A phenylalanine on one of the target's helices stood out at this site, with side chains from every binding loop of the starting nanobody gathered around it. The target was a polyketide cyclase from Actinokineospora. All the structures and binding changes here were predicted by computation, not observed in an experiment.

Target sequence: MPAVPTHSATRFVPAPVGAVWPVVSEASRLPDWCSFADRVDVVSGSGVGQLRLARALLDGGRRQEVDQEVVEFEPGARVAWRQLAERVEDAPAPVRATGVVFRVVLAPEGDGTRVRFETSRTPVGLGNLLALHLFGGPRLTRTLDESLVRLTRSLA

Starting nanobody: EVQLVESGGGLVQPGGSLTLSCAASGSTLSKYDMAWYRQAPGKKRELVAGIDNKGSTEYMDSVKGRFTISRDNAKNSVYLQMNSLRAEDTAVYYCAALEFTRNFNYYLYWGQGTLVTVSS

The predicted pose of the binder on its target:
């Protein structure tokens, strides 16, 4: 398989790392800025190994759930979670990619924070590789950037 | 739920041309990315051409320059113009609508398919 593509967006947030970190690292705060979840609850644990349940309404009011696991957790610096099983209306969703990871990396910059929001995944088969690359990639990059815009506004 | 009906398949000689049509009902096509897939006997279904909801297009390498995908949102339809047809283009052709979810997964809605046979 080709190398797994990483999509990312980076923005300066005019808030110190100490103010940004709780918003990006706490499960219940993800909906404040991430555009792809309406609610995220902690199922168990903290730090690396924390299990989460993300919920959203899709177009047409269909209920989506995604299980998540925190896989990187460095306070004030980085957090990453992987997407596990997905369900829509309580039925398993199609598996188009595996190894789906989202990551937030913070770096102090002046009086604020440089925030990088990125994701990577491994498409399942060449058909899914082409479809995700052609249609999914541009959507994904735009959504990462829009999430950082929302993050900035939530801290202003 | 979107429903898709393909038409325009048939028997054509090598070097010939064919236009496939896909009419949508039950939903407005303009919100979907659209694609043509094909499946030859004994082979996996493969993406042939795609057109996003803004009109940007992509093609598999073997059909570039020969096939053109287009959409007419006013007619709720998508088309595949196939020129310079070859025997290896013989397949059942399927129209597909792609609905991306907020976590960047996607659902496919399929038509029933239309057979294209390229043969002397």
């Amino acid at each position: 398989m080709p190398a797994v593509p990483t999509h990312s967006a980076t923005r300066f947030v005019p808030a110190p790392v100490g103010a940004v970190w709780p918003v990006v690292s706490e499960a219940s705060r993800l909906p404040d800025w991430c555009s792809f979840a309406d609610r995220v609850d902690v199922v168990s644990g903290s730090g690396v190994g924390q299990l989460r349940l993300a919920r959203a309404l899709l177009d047409g009011g269909r209920r989506q759930e995604v299980d998540q696991e925190v896989v990187e957790f460095e306070p004030g610096a980085r957090v990453a979670w992987r997407q596990l099983a997905e369900r829509v209306e309580d039925a398993p969703a199609p598996v188009r990619a595996t190894g789906v990871v989202f990551r937030v990396v913070l770096a102090p910059e002046g009086d604020g924070t440089r925030v990088r929001f990125e994701t990577s995944r491994t498409p399942v088969g060449l058909g899914n590789l082409l479809a995700l690359h052609l249609f999914g990639g541009p959507r994904l990059t735009r959504t990462l950037d829009e999430s950082l815009v929302r993050l900035t506004r939530s801290l202003a | 739920e979107v429903q898709l009906v393909e038409s325009g398949g048939g028997l054509v000689q090598p070097g010939g041309s064919l236009t496939l049509s896909c009419a949508a009902s039950g939903s407005t096509l303009s919100k979907y990315d659209m694609a043509w897939y094909r499946q030859a006997p004994g082979k996996k279904r493969e993406l042939v051409a795609g057109i996003d909801n803004k009109g940007s297009t992509e093609y598999m390498d073997s059909v570039k320059g020969r096939f053109t995908i287009s959409r007419d949102n006013a007619k709720n339809s998508v088309y595949l113009q196939m020129n310079s047809l070859r025997a290896e283009d013989t397949a059942v052709y399927y129209c597909a609508a792609l609905e991306f979810t907020r976590n960047f997964n996607y659902y496919l809605y399929w038509g029933q398919g239309t057979l294209v046979t390229v043969s002397s």

Numbering ran sequentially along each chain, with no antibody scheme. That phenylalanine was target F135, and its helix also carried R139 and R142. The binder's CDR3 reached across to target strands bearing D38, L58, Q64 and E86, and to a loop bearing R96. Each candidate was made from the running best and compared with it.

## Candidate 1

We began with I51F+L98F. Binder I51, in CDR2, only grazed target F135, while L98, in CDR3, rested against it. In the presence of both mutations, predicted binding appeared essentially unaffected. Binder F51 stayed marginal, and F98 added target A131, but binder R102 lost target L58. Gain and loss may have cancelled. The starting design stayed.

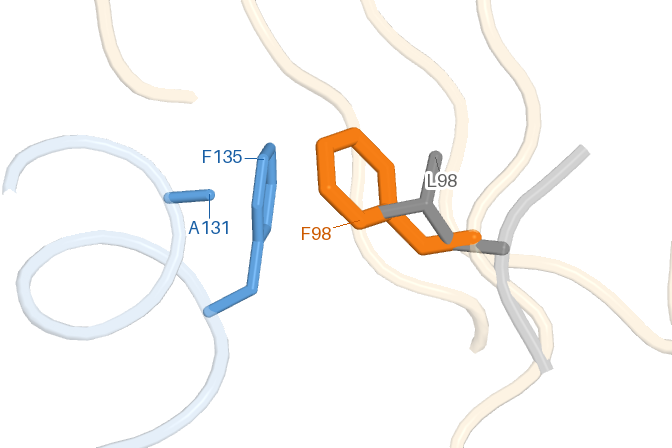
L98F beside target A131 and F135, with the old side chain gray, the new one orange and the target's residues blue. The close-ups each come from a single predicted structure, whose polar contacts are dashed; a bond that most other predictions lack is treated as absent in the text.

## Candidate 2

Next came K31N+K54R. Binder K31, in CDR1, had no steady partner, and K54, in CDR2, sat near the like charge of target R142. The model suggested higher affinity than before, making this the running best. Binder N31 brushed target D59, R54 lay against target R142, and binder T101 gained a hydrogen bond to target E86. Arginines can stack despite their charges, which may have helped, though neither mutation was tested alone.

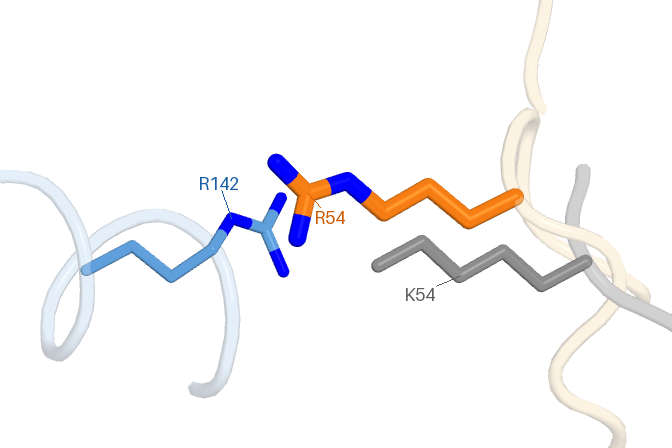
K54R beside target R142.

## Candidate 3

F100T+F104I+N105H changed CDR3. Binder F100 covered target F135, G136 and R139; F104 nestled among target residues including F36, F102 and L140; and N105 hydrogen-bonded to target E86 and the P94 backbone. The prediction was strongly unfavorable. No reliable placement of the binder emerged, so contacts could not explain the loss.

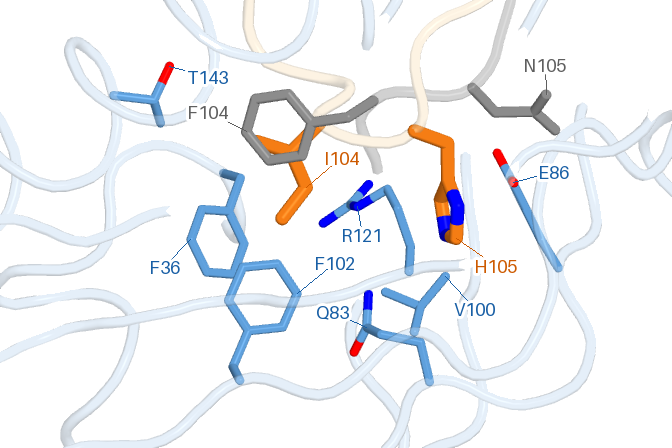
F104I+N105H with target residues including F36, E86 and F102.

## Candidate 4

N103K replaced a binder asparagine that touched target V66 and hydrogen-bonded to Q83 and E86. The direction of predicted binding was steeply downward, with no dependable structure. Lysine might seem a natural partner for target E86, but perhaps it was too long for this polar recess.

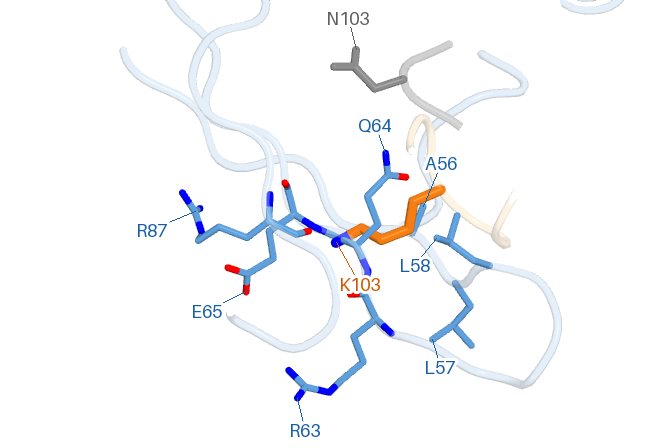
N103K laid onto the earlier design's pose, near target L58, Q64 and E65.

## Candidate 5

Then came R102K+N105W+Y106A. Binder R102 formed a salt bridge with target D38 and hydrogen bonds to the S35 and L57 backbones. Binder N105 held target E86 and P94, while Y106 engaged target R96, N128, A131 and L132. With these mutations made, binding was expected to be much poorer. The binder could not be placed with confidence, plausibly because several anchors changed together.

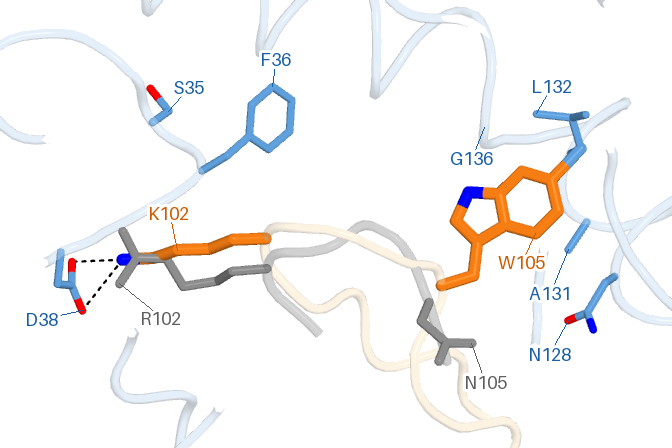
R102K+N105W with target residues including S35, D38 and N128.

## Candidate 6

In D52I+R54Q+N103H, the outgoing aspartate touched target F135, the arginine met target R142, and the asparagine bonded to target Q83 and E86. On the model's reading, the set seemed to hurt binding. Binder I52 kept target F135, Q54 had no steady contact, and H103 hydrogen-bonded to target Q64 instead. Losing the arginine contact or the asparagine's bonds could have been responsible.

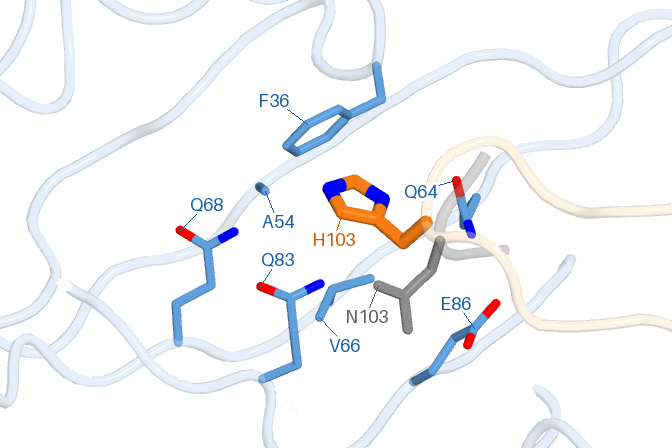
N103H among target F36, Q64, V66, Q83 and E86.

## Candidate 7

F100E+F104V+N105Y revisited the binder's ring on target F135, its ring beside target F36 and L140, and its asparagine at target E86. In their presence, predicted binding appeared greatly diminished. No trustworthy pose resulted. An acid against target F135 may have been costly, but the mutations could not be separated.

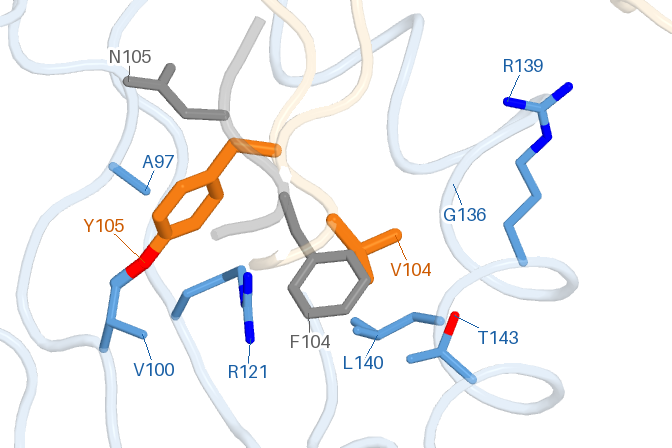
F104V+N105Y with target residues including R121, R139 and L140.

## Candidate 8

D52S stood alone, replacing the CDR2 aspartate against target F135. The model put affinity lower than before. Serine kept that contact, while binder T101 lost its hold on target E86 and N103 no longer pressed against that glutamate. The cost may therefore have been indirect.

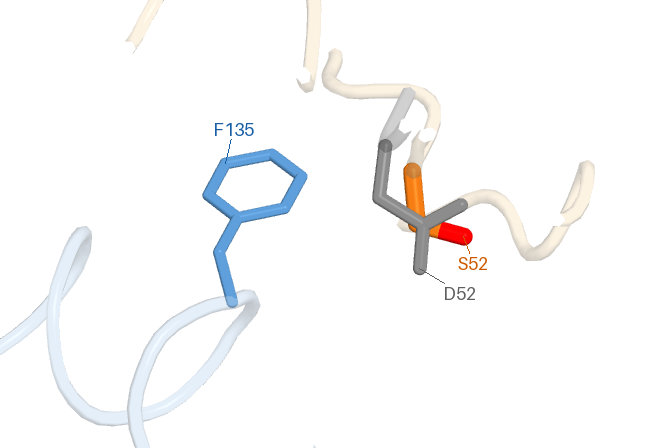
D52S beside target F135.

## Candidate 9

Next was F100W+N103S+F104G. Binder F100 lay along the target's F135 helix, N103 bonded to target Q83 and E86, and F104 filled the space by target F36, F102 and L140. The computed verdict was favorable, and this became the running best.

Binder W100 extended to target A131. Binder S103 hydrogen-bonded to target Q64 and E86 and, through its backbone, to R121, while G104 made little contact. So the ring at binder position 104 was dispensable in this combination. Perhaps glycine's flexibility let the loop settle while tryptophan covered more helix.

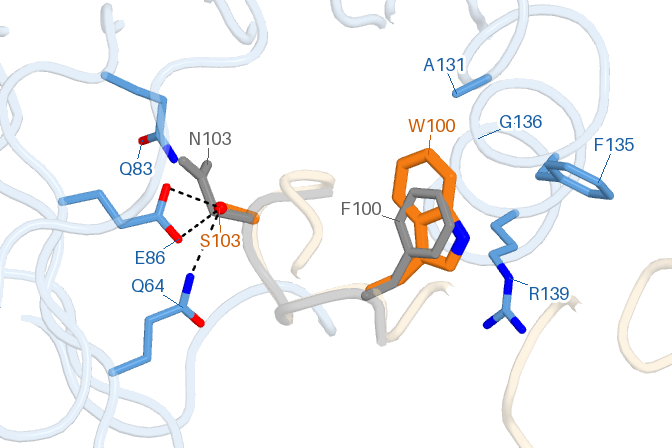
N103S+F100W with target Q64, E86, A131, F135 and R139.

## Candidate 10

S103E+N105P+L108I followed. Binder S103 bonded to target Q64, E86 and R121, N105 bonded to target E86 and P94, and L108 skimmed target R96. Predicted binding moved downward. Binder P105 shifted to target R96, A97 and N128, and I108 met target G127 and N128. However, binder E103 put a negative charge beside target E86, and proline lacked asparagine's hydrogen-bonding amide. Either could have outweighed the gains.

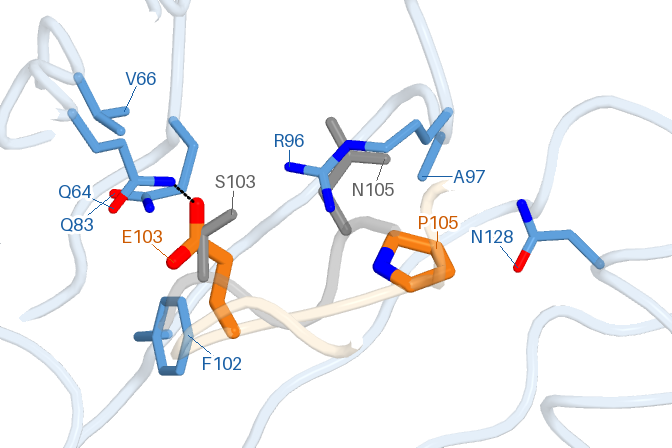
S103E+N105P with target Q64, R96, A97 and N128.

## Candidate 11

T101P replaced a binder threonine that leaned on target L58 and hydrogen-bonded to Q64 and E86. If it was made, the model expected poorer binding. Proline kept target L58 but neither bond. It has no hydroxyl or backbone NH to offer, which probably mattered against these polar strands.

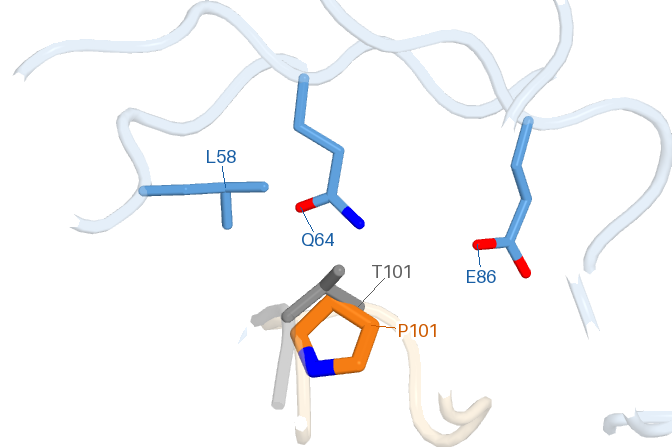
T101P beside target L58, Q64 and E86.

## Candidate 12

D33E lengthened a CDR1 acid that touched target F135 and formed a salt bridge with R139. With glutamate present, modelled binding appeared diminished. Both contacts survived, but binder N31 lost its backbone bond to target R139, and W100 lost target A131. The extra length may have nudged its neighbours out of place.

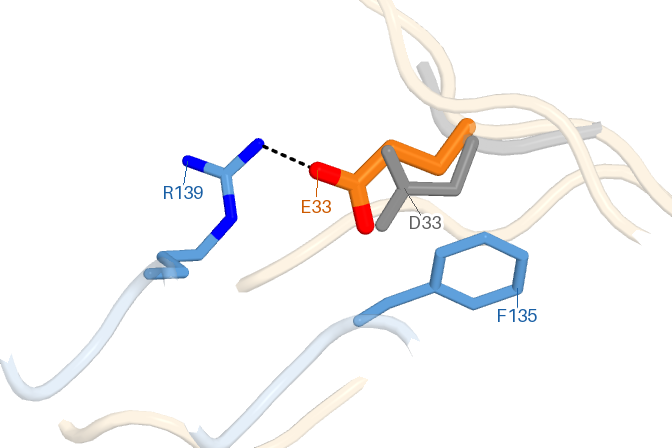
D33E beside target F135 and R139.

## Candidate 13

D52S+N53D+E58Y changed CDR2, where D52 touched target F135, N53 brushed target R139 and R142, and E58 rested on target L134. The model suggested higher affinity, and all three mutations were carried forward. Binder S52 and Y58 kept those partners, while D53 formed salt bridges with both arginines. That pairing was the likeliest reason, although it was not isolated, and D52S had earlier been unfavorable alone.

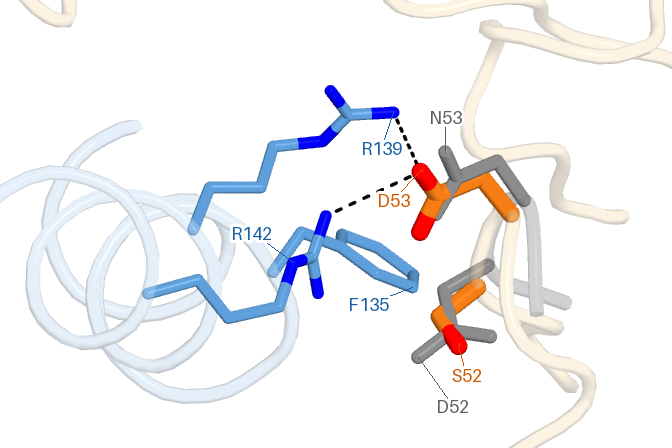
N53D+D52S beside target F135, R139 and R142.

## Candidate 14

Then came Y58D+T101I+Y106Q. Binder Y58 touched target L134, T101 bonded to target Q64 and E86, and Y106 lay on target R96 and A131 while bonding to N128. The prediction was heavily unfavorable. The binder shifted, and although D58 kept target L134, I101 retained only target L58, and Q106 only target R96. Binder W100 also left target F135. Losing both the threonine's bonds and the Y106 ring may have unseated CDR3.

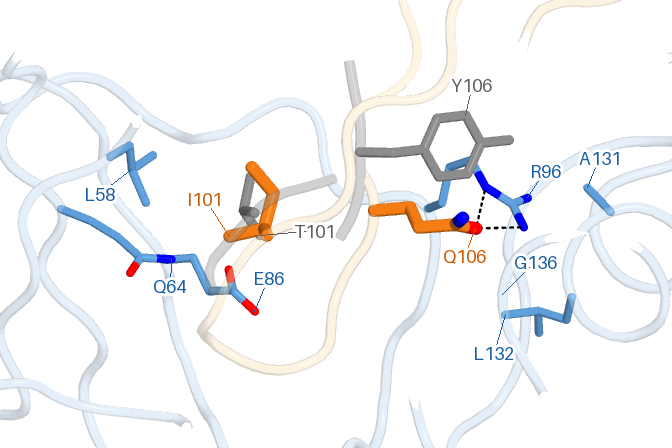
Y106Q+T101I with target L58, Q64, E86, R96 and A131.

## Candidate 15

M34S shortened a CDR1 residue that scarcely reached target F135. Predicted binding showed no clear movement, and the running best stayed. Serine was equally peripheral, which probably explained the result, although the backbone of binder G104 gained a bond to target R121.

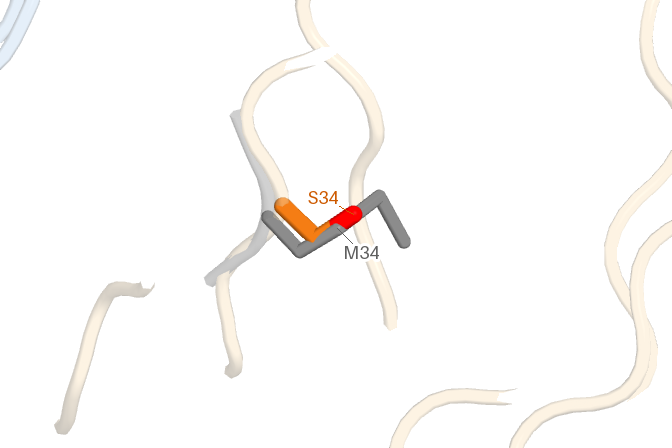
M34S, with no target residue close enough to draw.

## Candidate 16

In Y32H+R102G+Y106N, binder Y32 had grazed target R139, R102 had tied together target D38 and the S35 and L57 backbones, and Y106 had engaged target R96, N128 and A131. With these changes, binding was predicted to be far poorer. Binder H32 stayed peripheral, and N106 bonded to target R96 and N128 but lost A131. Binder G102 kept none of arginine's network, and neighbouring T101 lost its hydrogen bonds, plausibly much of the damage.

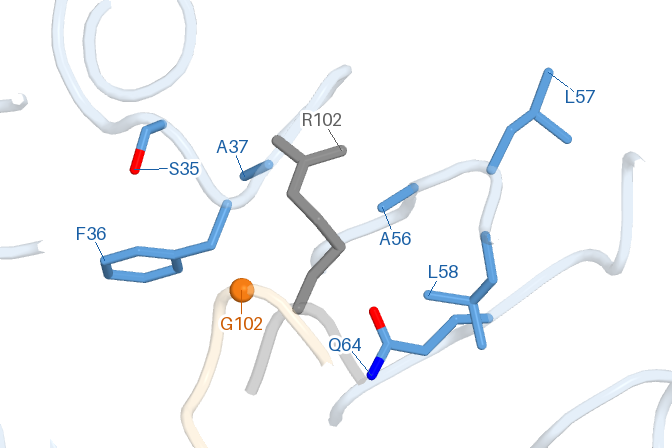
R102G with target S35, F36, L57, L58 and Q64.

## Candidate 17

L98Y replaced the CDR3 leucine against target F135. In the computation it seemed to help binding, and it became the running best. Tyrosine spanned target A131 and F135, so broader helix coverage may have contributed. Phenylalanine had reached the same residues without benefit alongside I51F, and the contacts did not reveal why the outcomes differed.

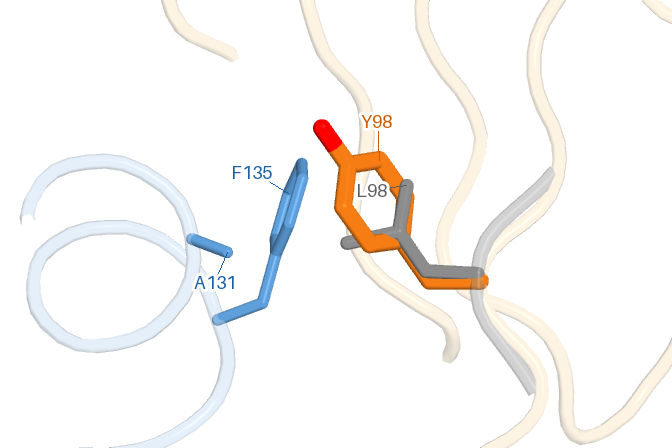
L98Y beside target A131 and F135.

## Candidate 18

D33I+R54W+Y106Q changed the binder's acid paired with target R139, its arginine against target R142, and its tyrosine at target R96, N128 and A131. In their presence, predicted binding appeared sharply diminished. The pose moved: binder I33 kept target F135 without the salt bridge, W54 made only glancing contact, and Q106 retained just a backbone bond to target R96. Binder D53 also lost its bridge to target R142. Weakening both sides of the interface probably compounded the cost.

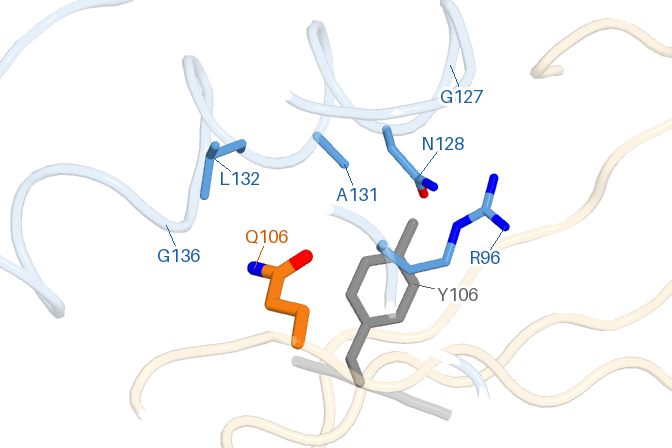
Y106Q with target R96, N128 and A131.

## The overall best and its lessons

Candidate 17 was the overall best, with a confidently modelled interface and predicted binding far better than the start. It carried K31N+D52S+N53D+K54R+E58Y+L98Y+F100W+N103S+F104G.

Final sequence: EVQLVESGGGLVQPGGSLTLSCAASGSTLSNYDMAWYRQAPGKKRELVAGISDRGSTYYMDSVKGRFTISRDNAKNSVYLQMNSLRAEDTAVYYCAAYEWTRSGNYYLYWGQGTLVTVSS

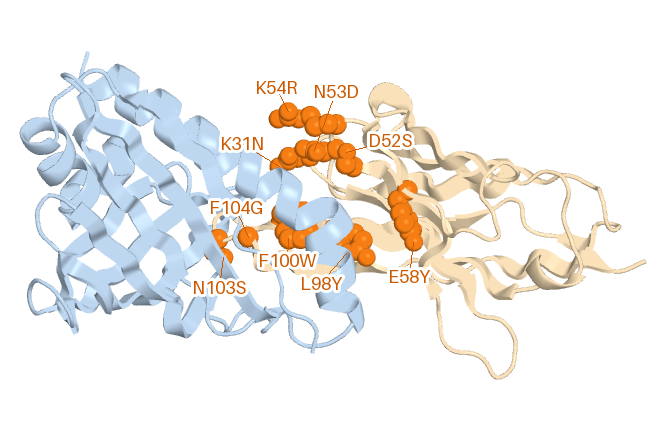
The whole final complex, with the target pale blue, the binder pale orange and side chains that differ from the start as orange spheres.

So what did this target want? Over the helix at target A131 and F135, the predictions favored broad aromatic side chains, binder Y98 and W100. Facing target R139 and R142, they favored short acids, binder D33 and D53, with R54 alongside. Only L98Y was an isolated gain, so support for the other new residues came from combinations.

Along the strands, the predictions favored small hydrogen-bonding residues around target Q64 and E86, namely binder T101, S103 and N105, with glycine accepted at 104. They also favored keeping binder R102 against target D38 and the nearby backbone, and binder Y106 against target R96, although both were changed only in groups.

They argued against lengthening the acid at binder position 33, placing proline at 101, or putting a long, charged residue at 103. Every combination that removed the aromatic ring at binder position 100 or 106 also fared far worse in the predictions.